Side-chain substitutions in a minibinder against a glyoxalase-like domain-containing protein

The binder covered a patch of β-strands and adjoining loops on its target, a glyoxalase-like domain-containing protein. The strands presented mostly nonpolar and aromatic side chains, while the loops carried several acidic residues and an arginine.

Target sequence: MTSRVRTVTFDARDPYALAGFWLQVFDVQRPSDDEPDDPYAAVVTESVTLLFERNGDDKVAKNRVHLDLEPDVPRDEEVDRLLGLGATVAHDRREPDGTGFVVMLDPEGNEFCVLRSAAERAATS

Starting binder, 64 residues: SMSLAEQINVTRYRLKRAIVRLLKIEKHLASGKNYGASDESLREAQAMVAQVERELAALEARAQ

Predicted structure:
């Protein structure tokens, strides 16, 4: 082994608030050392650690990197949950046969995809 | 009681948390904006990472 990913780091206008969204997405607790005025906030999950770093610059283009989420529940149920948390739909790429995915935006406009669950992928392949 | 596999998973999670805490302290010290970071907190965070790494290694050795 030569290298290990320790974080995927995002610039954020409000790291604390944006981390708060992603904590709810992954249903994990906020680290005790994160505070509202801290320029850094983290989301620690079983599979990945996200680090949000304060940057006052506006987002002026699409991100060239995005997360792909595989939900444990049906895709459409997860999309509805994420809308309730403050995400929005950027591009709906769902097909009538149940394939496809949904491109969503977090509260700061970062793109991410919501894929079929593993069960749905097996059933629609 | 937790199984060995569960102990490994919990310890891996603890390691991730310790590492990100250390990283935040390092970034605060490097920025010159001291959000409660100090040389003492740095040493404590480094020691915590090292301790959890040792705990994980011991658990993983038992799993072999």
């Amino acid at each position: 082994m030569t290298s290990r990913v320790r974080t995927v780091t995002f610039d954020a206008r409000d790291p604390y608030a944006l981390a708060g969204f992603w904590l709810q997405v992954f249903d994990v607790q906020r680290p005790s050392d994160d505070e509202p005025d801290d320029p850094y906030a983290a989301v620690v999950t079983e599979s990945v650690t996200l680090l949000f770093e304060r940057n006052g610059d506006d987002k002026v283009a699409k991100n060239r990197v995005h997360l792909d989420l595989e939900p444990d529940v049906p895709r459409d149920e997860e999309v509805d949950r994420l809308l309730g948390l403050g995400a929005t739909v950027a591009h709906d790429r769902r097909e009538p046969d149940g394939t496809g995915f949904v491109v969503m935006l977090d509260p700061e406009g970062n793109e991410f995809c919501v894929l079929r669950s593993a069960a749905e992928r097996a059933a629609t392949s | 009681s937790m199984s060995l596999a569960e102990q490994i998973n919990v310890t891996r999670y603890r390691l991730k948390r310790a590492i990100v805490r250390l990283l935040k302290i390092e970034k605060h010290l490097a920025s010159g904006k001291n959000y409660g970071a100090s040389d003492e907190s740095l040493r404590e965070a480094q020691a915590m990472v090292a301790q959890v790494e040792r705990e994980l290694a011991a658990l993983e050795a038992r799993a072999q």

All structures were computed rather than measured, and each change in binding reflects how a structure prediction model rated that variant's interface. Each trial modified the current lead, initially the starting binder. Every substituted position lay in the binder's first helix unless noted.

1. The first trial combined K16Y and K24Y. Binder K16 had touched target V44 and hydrogen-bonded to the E46 backbone, while binder K24 had rested on target Y40 and formed salt bridges with D33, D34 and D38. The predicted effect on binding was detrimental. The variant could not be placed reliably on the target, so lost charge pairing was only a possible explanation.

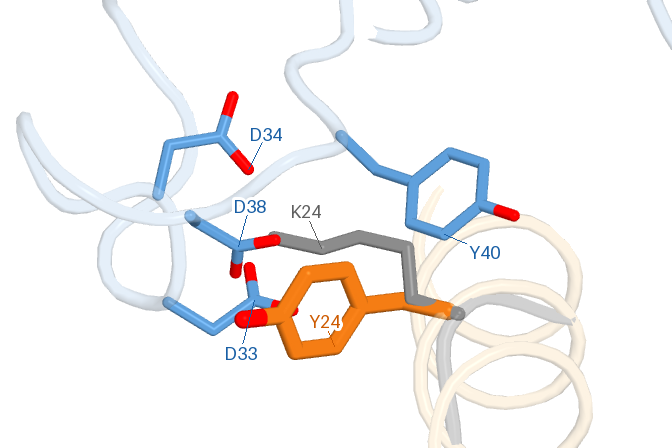
K24Y overlaid on the earlier design's pose near target D33, D34, D38 and Y40, with the old side chain gray, the new one orange and target residues blue. The close-ups each come from a single predicted structure, whose polar contacts are dashed; a bond that most other predictions lack is treated as absent in the text.

2. Two changes were made to the binder: L23T and K27E. L23 had grazed target T7 and L51, and K27 had lain against target Y40 and L51. The computed outcome for binding was a decline. No dependable pose emerged, although a glutamate may have been unwelcome near target E53.

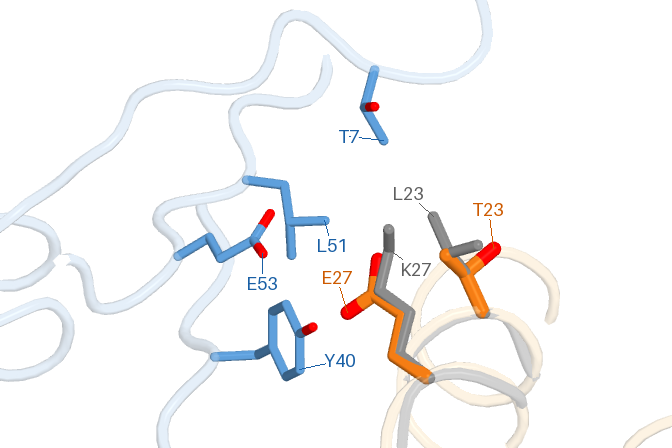
K27E and L23T overlaid on the earlier design's pose, with target T7, Y40, L51 and E53.

3. R17H and I19Q replaced residues that had packed against target V44 and R6, respectively. Bearing both substitutions, the binder was predicted to bind more strongly, and it became the current lead. H17 touched target P31 as well as V44, and Q19 added a hydrogen bond to target R6, although binder K16 lost its bond to the target backbone. Either the broader packing or a polar partner for the arginine could have helped.

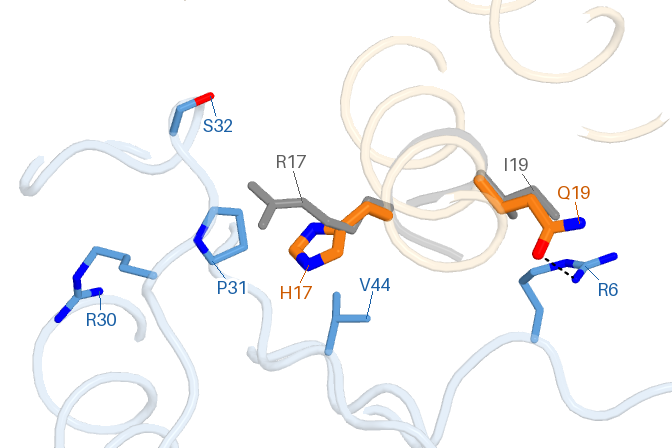
R17H and I19Q, with target R6, P31 and V44.

4. K24I exchanged the lysine that paired with target D33, D34 and D38 for a branched hydrocarbon. It seemed to diminish predicted affinity. I24 packed against target Y40 and L51 but could form no salt bridges. Nonpolar contact apparently did not make up for removing a positive charge from this acidic loop, even though binder R21 now paired with target D33.

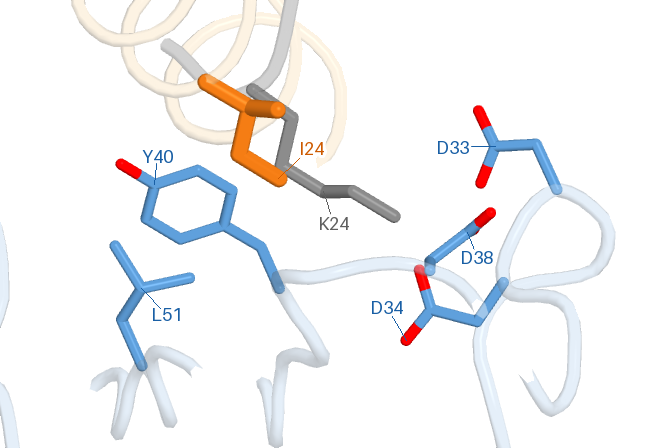
K24I, with target D33, D34, D38, Y40 and L51.

5. H28K altered a histidine that had hydrogen-bonded to target D38 and leaned on P39 and Y40. When introduced into this binder, it improved modelled binding and was carried forward. K28 stayed against target Y40 and formed a salt bridge with D38, while binder K24 gained contact with target L51 and lost its bond to the D33 backbone. A fully charged lysine probably complemented the aspartate better than a largely neutral histidine had.

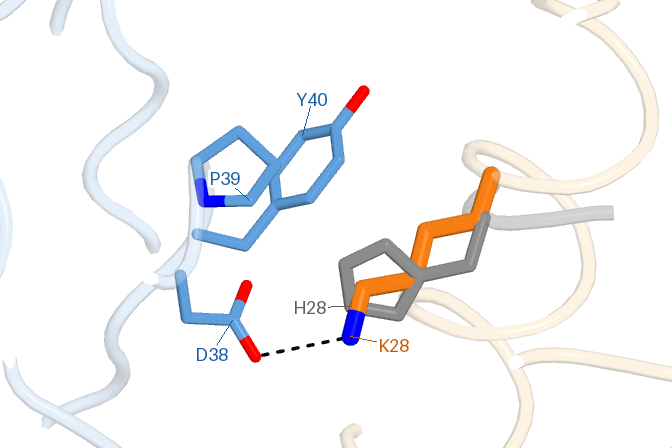
H28K, with target D38, P39 and Y40.

6. This trial paired K16E with R21P. K16 had contacted target V44 and E46, and R21 had contacted target D33. The effect on predicted binding was strongly detrimental. E16 formed a salt bridge with target R6 and P21 still touched target D33, but binder H17, V20 and K24 each lost some packing. Proline, which lacks a backbone amide hydrogen, may have disturbed the helix, though the charge reversal could also have contributed.

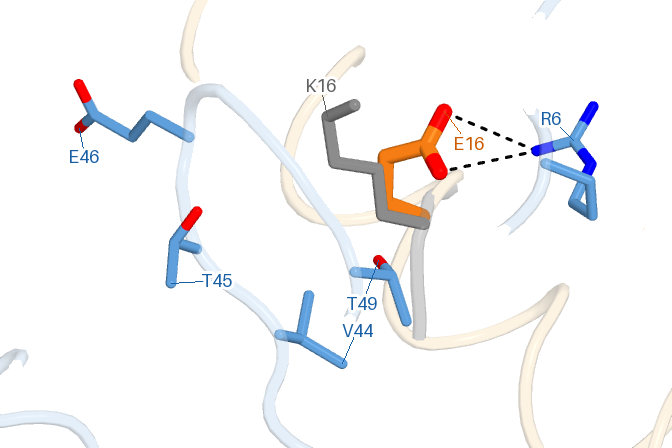
K16E, with target R6, V44 and E46.

7. The next changes were N9R and Y13L. N9 had made no lasting contact, whereas Y13 had packed against target V44 and T45 and hydrogen-bonded to the V44 backbone. The computed outcome was an improvement in binding, and the variant became the current lead. R9 formed a salt bridge with target E46, and both new side chains packed against that glutamate. Engaging it plausibly outweighed the lost tyrosine contacts, but neither substitution was tested alone.

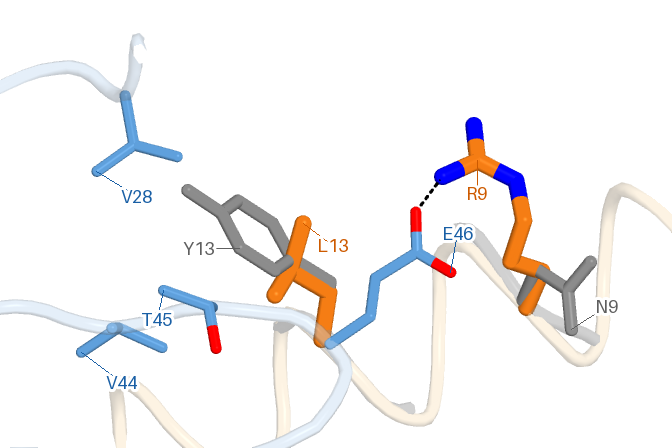
Y13L and N9R, with target V44, T45 and E46.

8. K16V shortened a side chain that had lain across target V44 and E46. Bearing this substitution, the binder was expected to bind less strongly. V16 reached only target V44, and binder V20 lost contact with target A42. Valine branches close to the backbone and is a poor helix former, so it may have unsettled the way the helix sat on the strands.

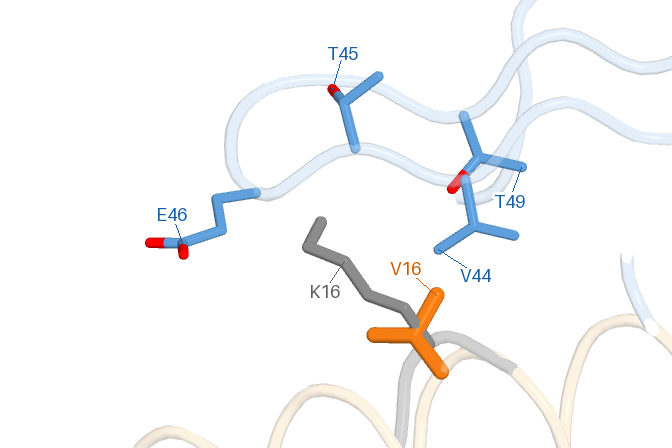
K16V, with target V44, T45, E46 and T49.

9. V20T and K27F were tried together. V20 had sat against target A42 and T49, while K27 had packed along target Y40 and L51 and paired with E53. The substitutions seemed to diminish computed affinity. T20 touched target V44 and T49, and F27 kept the lysine's packing partners without its salt bridge. The cost could have come from that loss or from placing a hydroxyl on a mostly nonpolar surface.

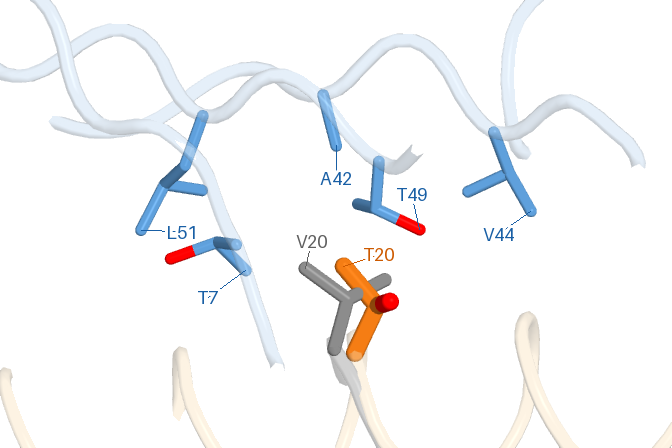
V20T, with target A42, V44 and T49.

10. H17F replaced the histidine beside target P31 and V44, and K28H replaced the lysine paired with target D38. When introduced together, they impaired predicted binding. F17 kept the same neighbours, while H28 offered target D38 a hydrogen bond in place of the salt bridge. This agreed with trial 5, making position 28 the likelier cause without excluding an effect of F17.

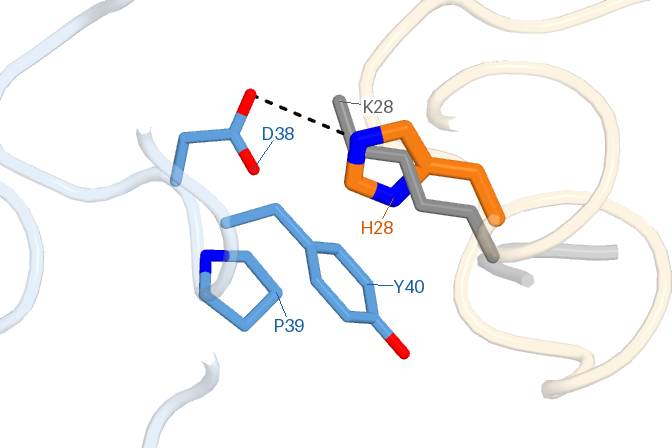
K28H, with target D38, P39 and Y40.

11. This trial combined R9N and L23H. R9 had formed a salt bridge with target E46, and L23 had brushed target R6, T7 and L51. The modelled effect on binding was unfavorable. N9 found no steady partner, binder L13 lost contact with target E46, and H23 made only faint contact. Releasing the glutamate was a plausible cause, although the histidine's share remained unknown.

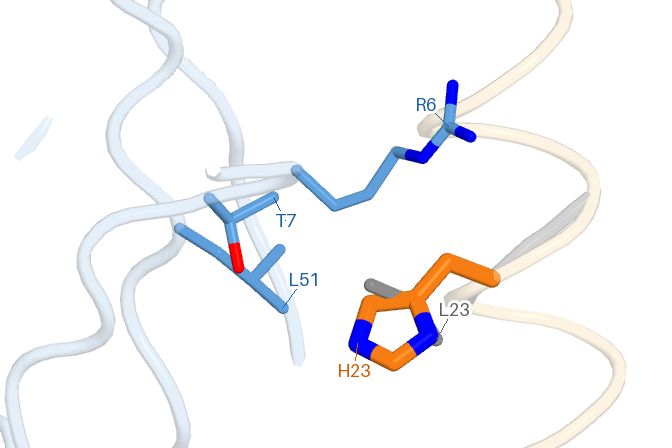
L23H, with target R6, T7 and L51.

12. The binder next received L13N and K24Y. L13 had touched target E46, while K24 had paired with target D33 and D34 and packed against Y40 and L51. The predicted outcome was a steep decline in binding. N13 merely skimmed target V44. Y24 packed broadly and hydrogen-bonded to target D34 and the A42 backbone, but these contacts apparently could not offset losing the lysine's charge and the leucine's packing together.

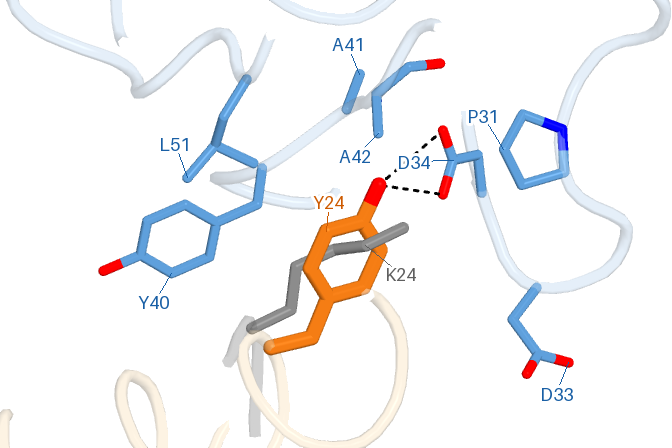
K24Y, with target D33, D34, Y40, A42 and L51.

13. K24Y was then combined with H17D, replacing the lysine at target D33 and D34 and the histidine against target P31 and V44. Bearing these substitutions, the binder was predicted to bind far less strongly. Y24 made the same contacts as in trial 12, while D17 hardly reached the target. Removing a positive charge and adding a negative one probably suited the acidic loop poorly.

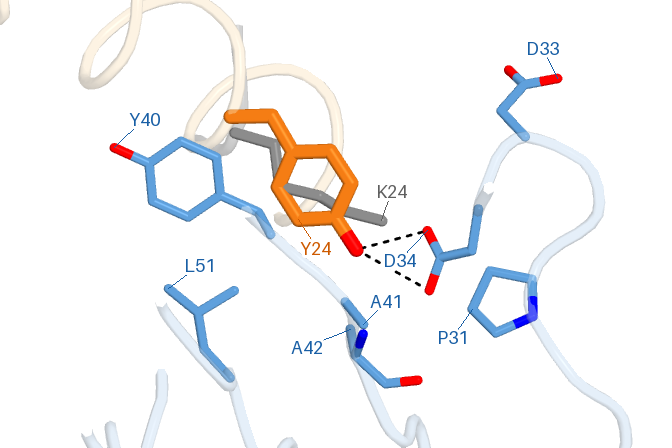
K24Y, with target P31, D33, D34, Y40 and A42.

14. K16A trimmed the lysine lying on target V44 and E46, and A37S changed a binder loop residue with no regular target contact. The pair seemed to leave predicted affinity about intact, and the current lead was retained. A16 only grazed target V44 and T49, and S37 remained unengaged. The lysine thus appeared dispensable, suggesting that trial 8 had reflected a drawback of valine itself.

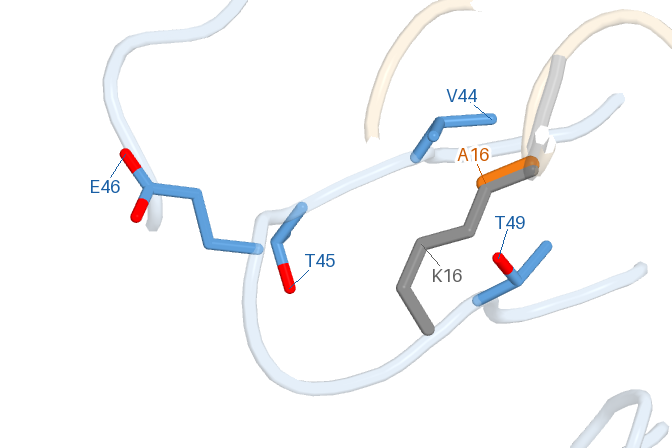
K16A, with target V44, T45, E46 and T49.

15. Q19Y replaced the glutamine hydrogen-bonded to target R6, and L23F enlarged the leucine lightly touching target R6, T7 and L51. When introduced into the binder, they impaired computed binding. Y19 lay against target R6 without the hydrogen bond, and F23 packed against target L51. Either the missing bond or the added aromatic bulk may have been responsible.

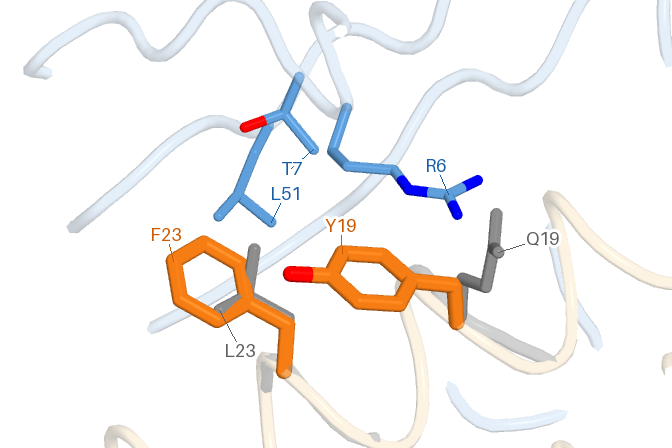
L23F and Q19Y, with target R6, T7 and L51.

16. V20L lengthened the residue seated on target A42 and T49, while L23G removed the side chain that grazed target R6, T7 and L51. The predicted effect on binding was severely detrimental. L20 kept the same partners and G23 had no steady contact, changes too modest to explain the result. Glycine may have destabilized the helix, or leucine may have crowded the strands.

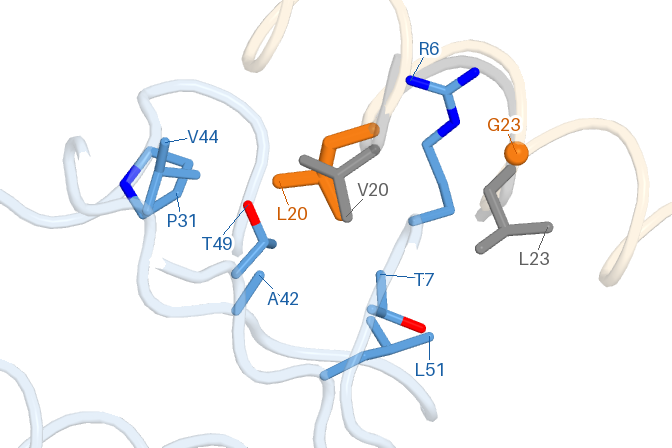
V20L and L23G, with target R6, T7, A42, T49 and L51.

The best design overall was the variant from trial 7, carrying N9R, Y13L, R17H, I19Q and H28K. It ranked far above the start in predicted binding, and its interface was modelled with confidence.

Final sequence: SMSLAEQIRVTRLRLKHAQVRLLKIEKKLASGKNYGASDESLREAQAMVAQVERELAALEARAQ

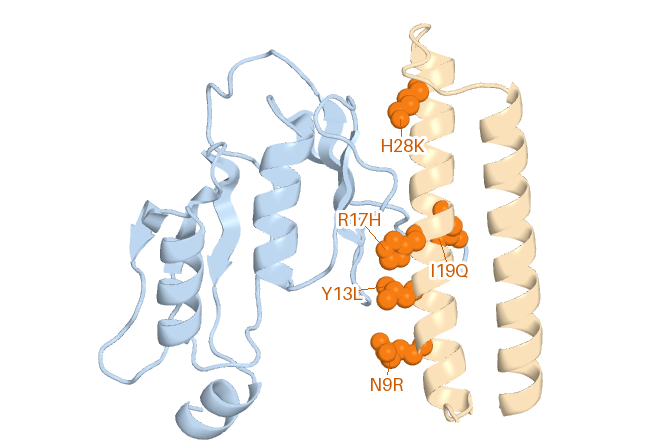
The whole final complex, with the target pale blue, the binder pale orange and side chains that differ from the start as orange spheres.

The predictions favored a helix that presented positive charges to the target's acidic residues. The clearest evidence, from single substitutions, supported lysine at binder position 24, facing target D33 and D34, and at position 28, facing target D38. Paired substitutions also supported binder K27 near target E53 and binder R9 near target E46. These lysines packed against target Y40 as well, supplying nonpolar contact along with charge.

Between the charges, the favored binder placed leucine at 13 against target E46, histidine at 17 against target P31 and V44, a hydrogen-bonding glutamine at 19 beside target R6, and a compact valine at 20 over target A42 and T49. It also kept leucine at 23. These preferences were less certain because each position was changed only alongside another. Binder position 16 tolerated alanine but fared worse with valine.

The predictions argued against trading the salt-bridging lysines for hydrophobic or aromatic residues, even where packing increased. More tentatively, they disfavored adding acidic residues to the binding face or placing proline or glycine within the contact helix.